User: The target is a general stress protein with an FMN-binding split barrel domain, from unclassified Candidatus Omnitrophota: MNREEVTDLIKDAGFGYLATTEGSQPRVRPMMPYLTEDGRELLVALLGRSRSIAQIKQNPKVEFCFVDRKMCYCRIVGKAKITGDAVKKAILWDNIPMLKQYFAGPQDQNFVLAEVTIESVEAMTPHQREPQAIRF

The starting design is a 76-residue minibinder: SERLSLDELREALFNAFWQVGDEGVDDPEPFAKVILQAVSSPEGRALLDRMVEGSPRRQDMARRALARARERAAAQ

Where do they meet?

Advisor: The binder's first two helices and their connecting loop cover a site that includes target Arg29, Pro30 and Leu47 on strands, Ser50 in a loop, and helical Arg51, Ser52, Met98, Gln101 and Tyr102. All structures and binding effects here are computed, not measured. Each trial is compared with the template, the best design so far.

User: Does Trp18His make this a better binder?

Advisor: No, it is predicted to be no different, so the template stays. In helix 1, tryptophan rests against target Arg29 and Pro30, while histidine keeps only Arg29. Binder Glu23 also gains contact with target Ser52. The large ring appears dispensable.

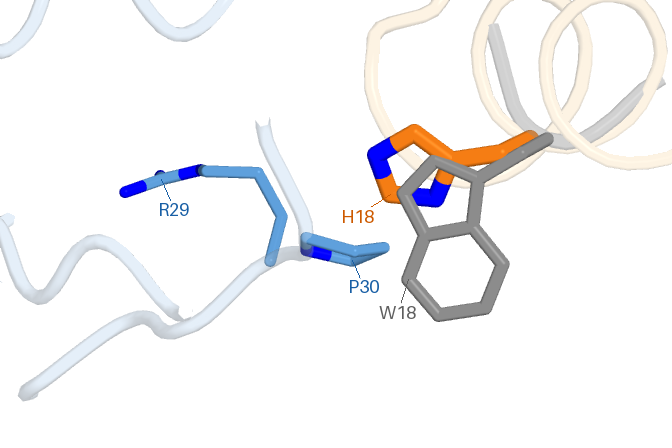
Trp18His beside target Arg29 and Pro30, with the old side chain gray, the new one orange and target residues blue. These views use one predicted model apiece and draw its polar contacts as dashes; the text goes by what most predictions agree on, which may be fewer bonds.

User: Tell me whether Glu23Tyr + Phe31Met affects binding.

Advisor: It seems to: predicted binding weakens greatly, and no reliable bound arrangement emerges. In the template, Glu23 of helix 1 forms a salt bridge with target Arg29 and hydrogen bonds with Arg51 and Ser52. Phe31 of helix 2 lies against target Leu47 and Tyr102. Losing either the charge or the ring could be responsible.

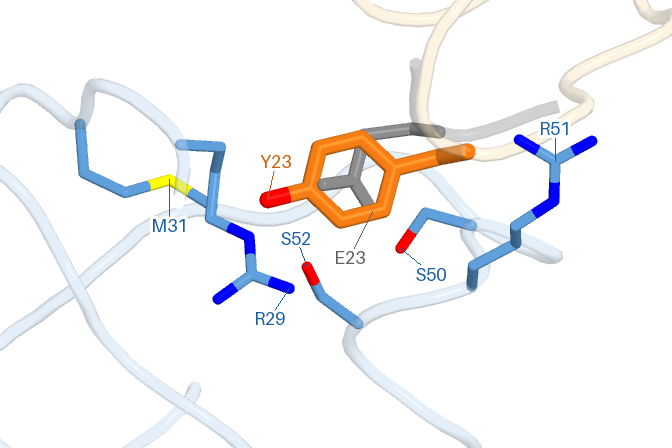
Glu23Tyr, overlaid on the template's pose, near target Arg29, Ser50, Arg51 and Ser52.

User: Does Val25Gly leave binding better or worse than the template's?

Advisor: Much worse in the prediction, with the binder's placement uncertain. Val25, in the loop between the helices, nestles against target Leu47 and Ser50. Glycine probably both removes that packing and loosens the loop.

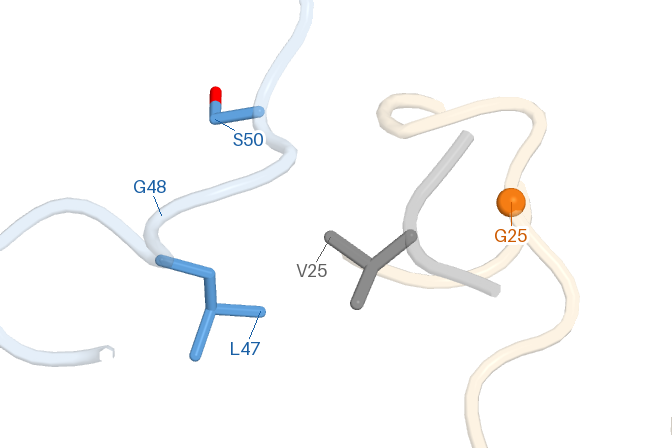
Val25Gly near target Leu47, Gly48 and Ser50.

User: Label Phe31Trp as a gain, a loss or neutral for binding.

Advisor: A large predicted loss. Tryptophan touches the same target residues, Leu47 and Tyr102, so the contacts alone don't explain it. The bigger ring may fit this hydrophobic spot poorly.

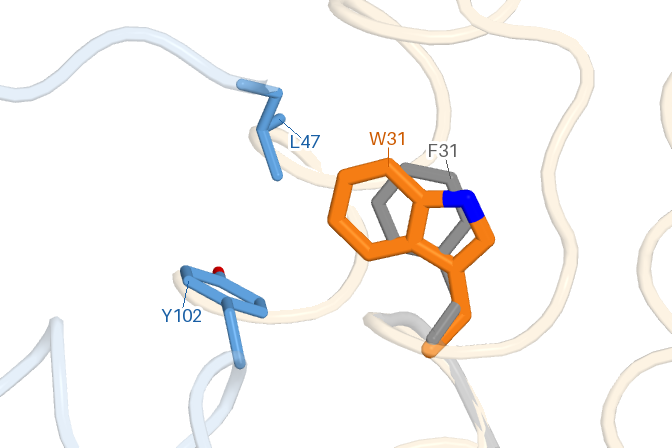
Phe31Trp beside target Leu47 and Tyr102.

User: Evaluate Asp22Ser against the template.

Advisor: It is predicted to outperform the template and is carried forward. Both residues hydrogen-bond to target Arg51 through their backbone, so no new contact explains the gain. Serine may simply sit better near the end of helix 1, or ease repulsion with the binder's neighboring Glu23.

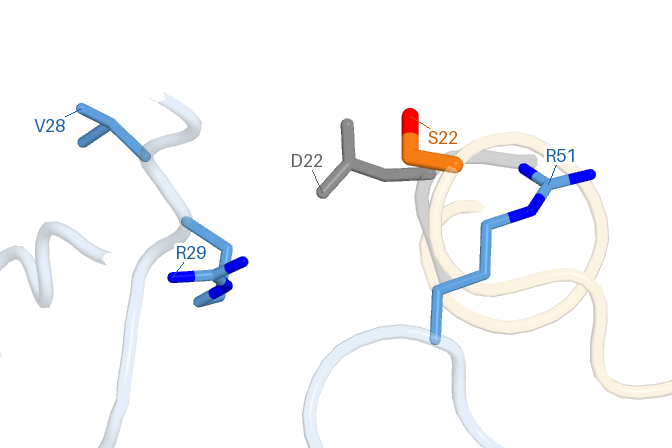
Asp22Ser near target Val28, Arg29 and Arg51.

User: Does Ala12Tyr make a better binder?

Advisor: No, a much worse one is predicted. This helix 1 position keeps its backbone hydrogen bond to target Tyr102, and the new ring reaches Met98 and Gln101. Binder Asn15 also meets Met98, while binder Arg57 comes near target Arg51, a like charge. The extra bulk may shift the binder unfavorably despite adding contacts.

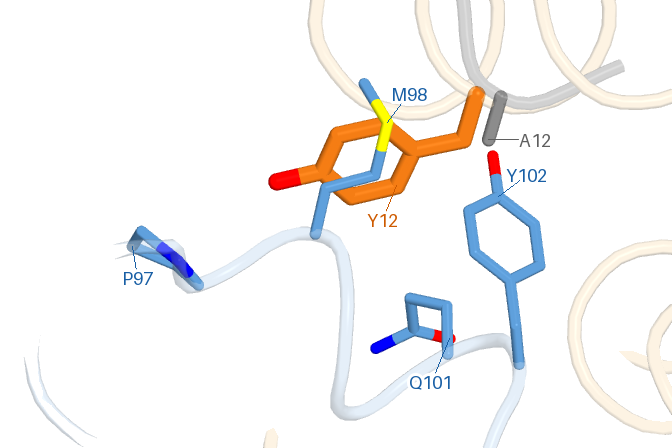
Ala12Tyr among target Pro97, Met98, Gln101 and Tyr102.

User: Does Glu23Lys + Phe31Tyr affect binding?

Advisor: It seems to: modelled binding drops sharply, and the complex cannot be placed reliably. Lysine puts a positive charge where glutamate pairs with target Arg29, and tyrosine adds a hydroxyl to the ring facing target Leu47 and Tyr102. Charge reversal is a plausible cause, but this pair doesn't isolate it.

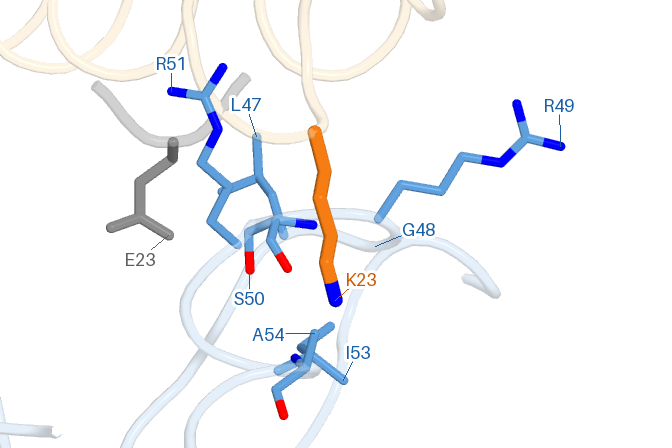
Glu23Lys, overlaid on the template's pose, near target Leu47, Arg49, Ser50 and Arg51.

User: With Ser22Glu + Glu29Pro, is binding better or worse?

Advisor: Far worse by prediction, with no dependable pose. Glutamate lengthens and charges the residue whose backbone bonds to target Arg51. Binder Glu29 only grazes target Asn110, but proline there could disturb the start of helix 2. Either mutation might be at fault.

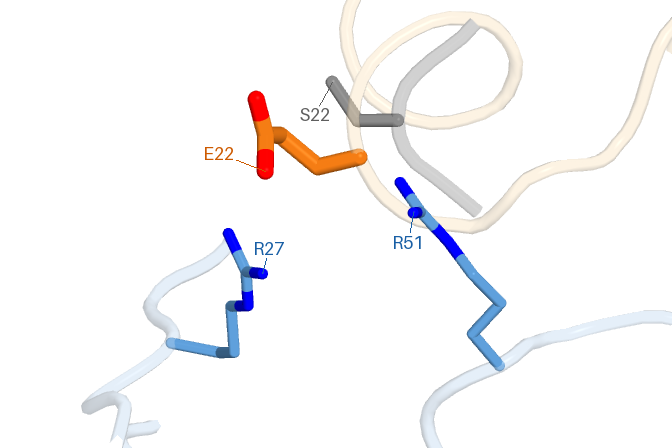
Ser22Glu near target Arg27 and Arg51.

User: Is Glu11Phe a gain, a loss or neutral?

Advisor: Neutral in the prediction, and it is not kept. In the template, this helix 1 glutamate just brushes target Phe15 and Met98. Phenylalanine settles against target Met32 instead, a hydrophobic contact that brings no evident benefit.

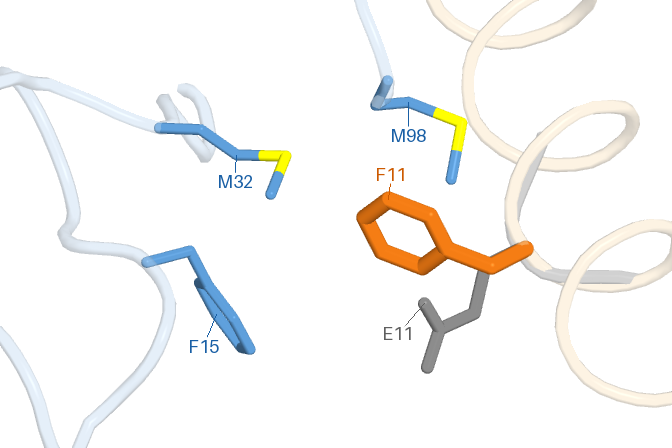
Glu11Phe near target Phe15, Met32 and Met98.

User: How does Gln19Asn + Gly21Asp compare with the template?

Advisor: It is expected to do better, and both helix 1 mutations join the template. The shorter Asn19 still touches target Leu47. Asp21 gives up glycine's backbone hydrogen bond to target Arg51 and makes only glancing contact with it. A negative charge near that arginine might help, but the contacts show no clear cause, and neither mutation can be credited alone.

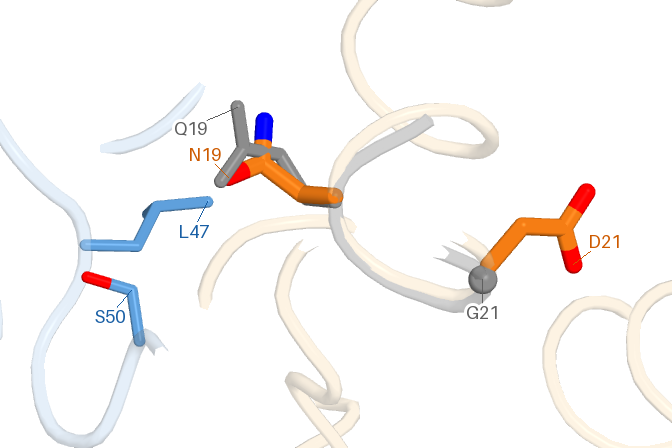
Gln19Asn + Gly21Asp, with target Leu47 and Ser50.

User: Does Trp18Gln improve the binder?

Advisor: Yes, it is predicted to, and it is carried forward. Glutamine loses tryptophan's contact with target Arg29 but stays against target Pro30 and hydrogen-bonds to its backbone. Binder Phe14 now meets target Phe15 and Pro30, and binder Asn15 also meets Phe15, while the binder's own Pro30 leaves target Asn110. Since histidine brings no gain, shrinking the residue seems insufficient; the flexible amide's hydrogen bond and the closer fit of helix 1 probably matter.

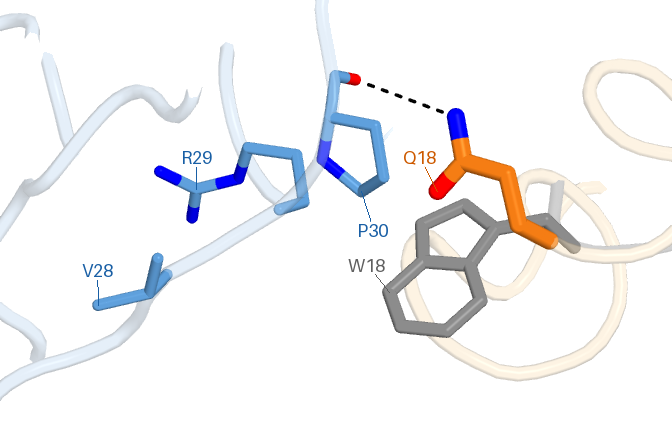
Trp18Gln beside target Val28, Arg29 and Pro30.

User: Tell me whether Glu23Phe + Asp27Glu affects binding.

Advisor: It seems to: computed binding falls steeply, leaving no trustworthy pose. Phenylalanine cannot reproduce glutamate's salt bridge to target Arg29 or its side-chain hydrogen bonding. Asp27, in the binder's loop, scarcely reaches target Asn110 and keeps its charge as glutamate. Position 23 is the likelier cause, though the two change together.

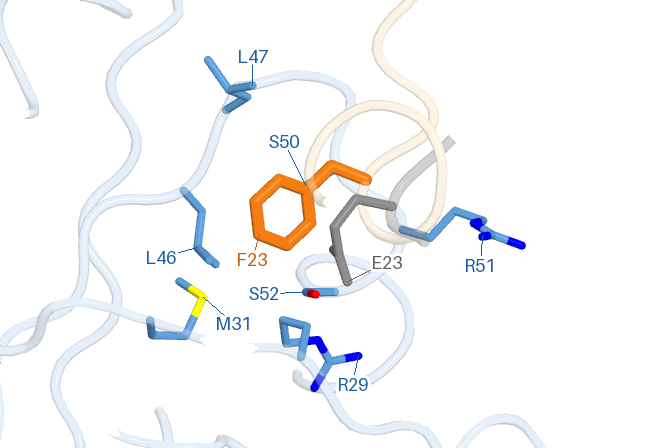
Glu23Phe near target Arg29, Leu47, Ser50, Arg51 and Ser52.

User: Does Glu23Met alone leave binding better or worse?

Advisor: Much worse is the prediction, again without a settled pose. This isolates position 23. Methionine has similar reach but no carboxylate to pair with target Arg29 or accept hydrogen bonds around Arg51 and Ser52. That polar network appears to anchor the binder, consistent with the tyrosine, lysine and phenylalanine variants.

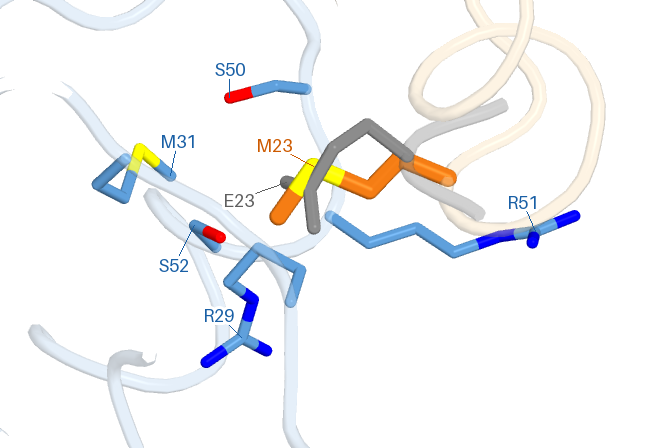
Glu23Met, overlaid on the template's pose, near target Arg29, Ser50, Arg51 and Ser52.

User: Label Glu2Pro as a gain, a loss or neutral.

Advisor: Predicted neutral, so the template is unchanged. Neither residue in the binder's N-terminal loop makes lasting contact with the target. Binder Lys33 stops packing against target Gln101, at no apparent cost.

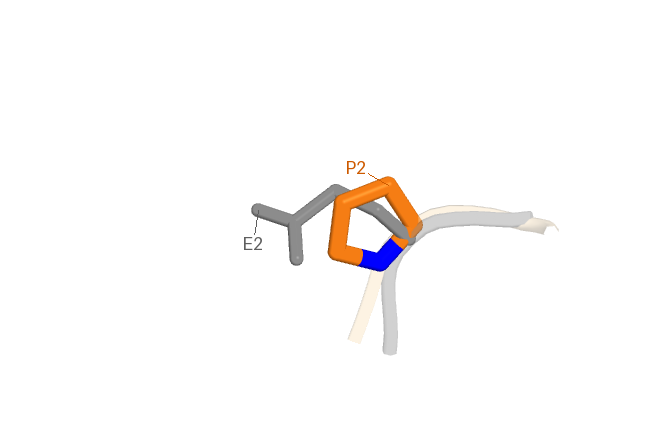
Glu2Pro, with no target residue close enough to be drawn.

User: Evaluate Glu8Pro + Pro30Glu against the template.

Advisor: It is expected to fall far short, and its position on the target is unresolved. Glu8 only skims target Met98, but proline could disrupt helix 1. The binder's Pro30, in helix 2, lies against target Leu47 and Tyr102, a hydrophobic patch likely to disfavor glutamate. The two effects cannot be separated.

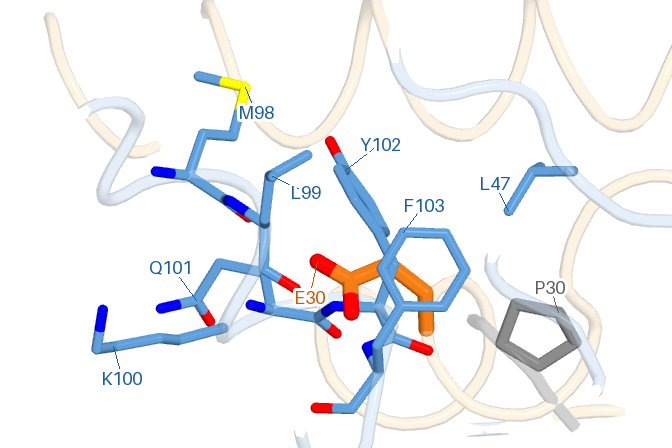
Pro30Glu, overlaid on the template's pose, near target Leu47, Lys100, Gln101 and Tyr102.

User: Does Glu11Asp + Phe31Tyr make a better binder?

Advisor: No, a worse one in the prediction. Asp11 keeps glutamate's contact with target Phe15. Tyr31 holds on to target Leu47 but loses Tyr102, and binder Glu23 no longer packs against target Ser52. Given the tryptophan result, a poor fit at position 31 is plausible, although Asp11 may contribute.

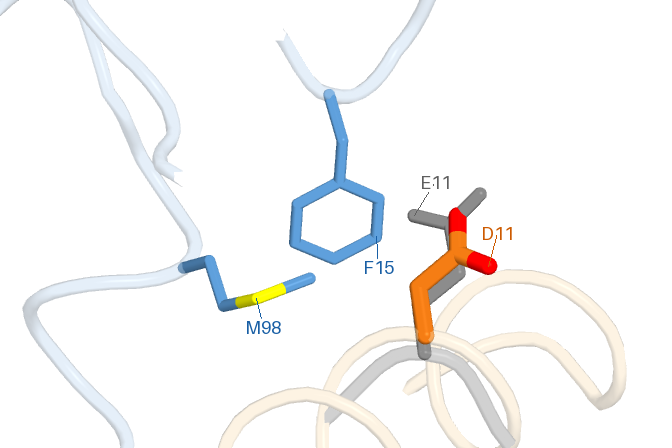
Glu11Asp near target Phe15 and Met98.

User: Does Asn19Phe affect binding?

Advisor: It doesn't appear to: predicted binding is about equal, and Asn19 stays. The ring extends the contact from target Leu47 to Met31 and Leu46, while binder Val25 loses target Ser50. There seems to be room here, but filling it brings no net gain.

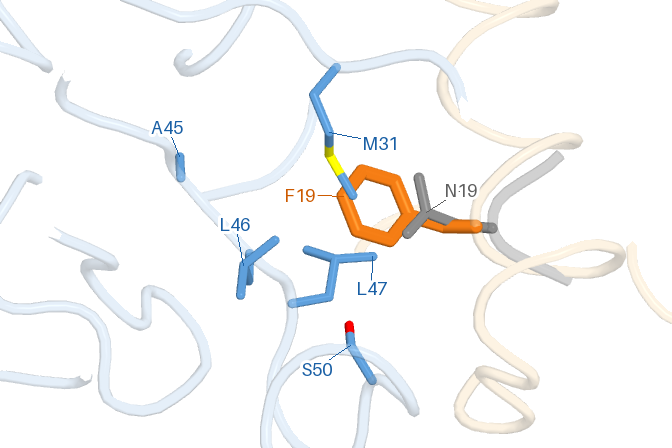
Asn19Phe near target Met31, Leu46, Leu47 and Ser50.

User: Which design is best overall?

Advisor: The one carrying Trp18Gln + Gln19Asn + Gly21Asp + Asp22Ser, predicted to bind far better than the start, with a confidently modelled interface: SERLSLDELREALFNAFQNVDSEGVDDPEPFAKVILQAVSSPEGRALLDRMVEGSPRRQDMARRALARARERAAAQ

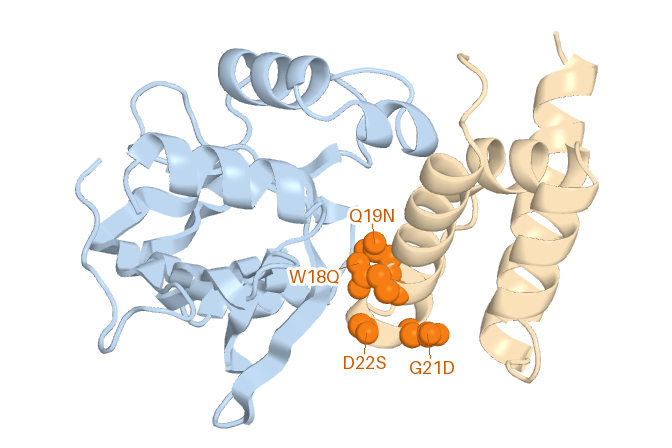
The final complex, with the target pale blue, the binder pale orange and side chains that differ from the start as orange spheres.

User: What does this target want from a binder?

Advisor: The predictions favor a polar anchor beside a snug hydrophobic patch. Binder Glu23 supplies the anchor, engaging target Arg29, Arg51 and Ser52. Binder Val25, Pro30 and Phe31 cover target Leu47, with the latter two also meeting Tyr102, though Pro30 is never changed alone.

Along binder helix 1, they favor a small residue at 12, glutamine at 18 to bond with the backbone of target Pro30, serine at 22, and Asn19 with Asp21 as a pair. Binder Asn15 hydrogen-bonds to target Tyr102 but is untested. Positions 2, 11 and 19 tolerate some change.

The predictions argue against removing the carboxylate at 23, stripping the side chain at 25, or enlarging 12 or 31. New prolines in the helices are suspect, though they appear only alongside other mutations. Extra aromatic contact by itself brings no predicted gain.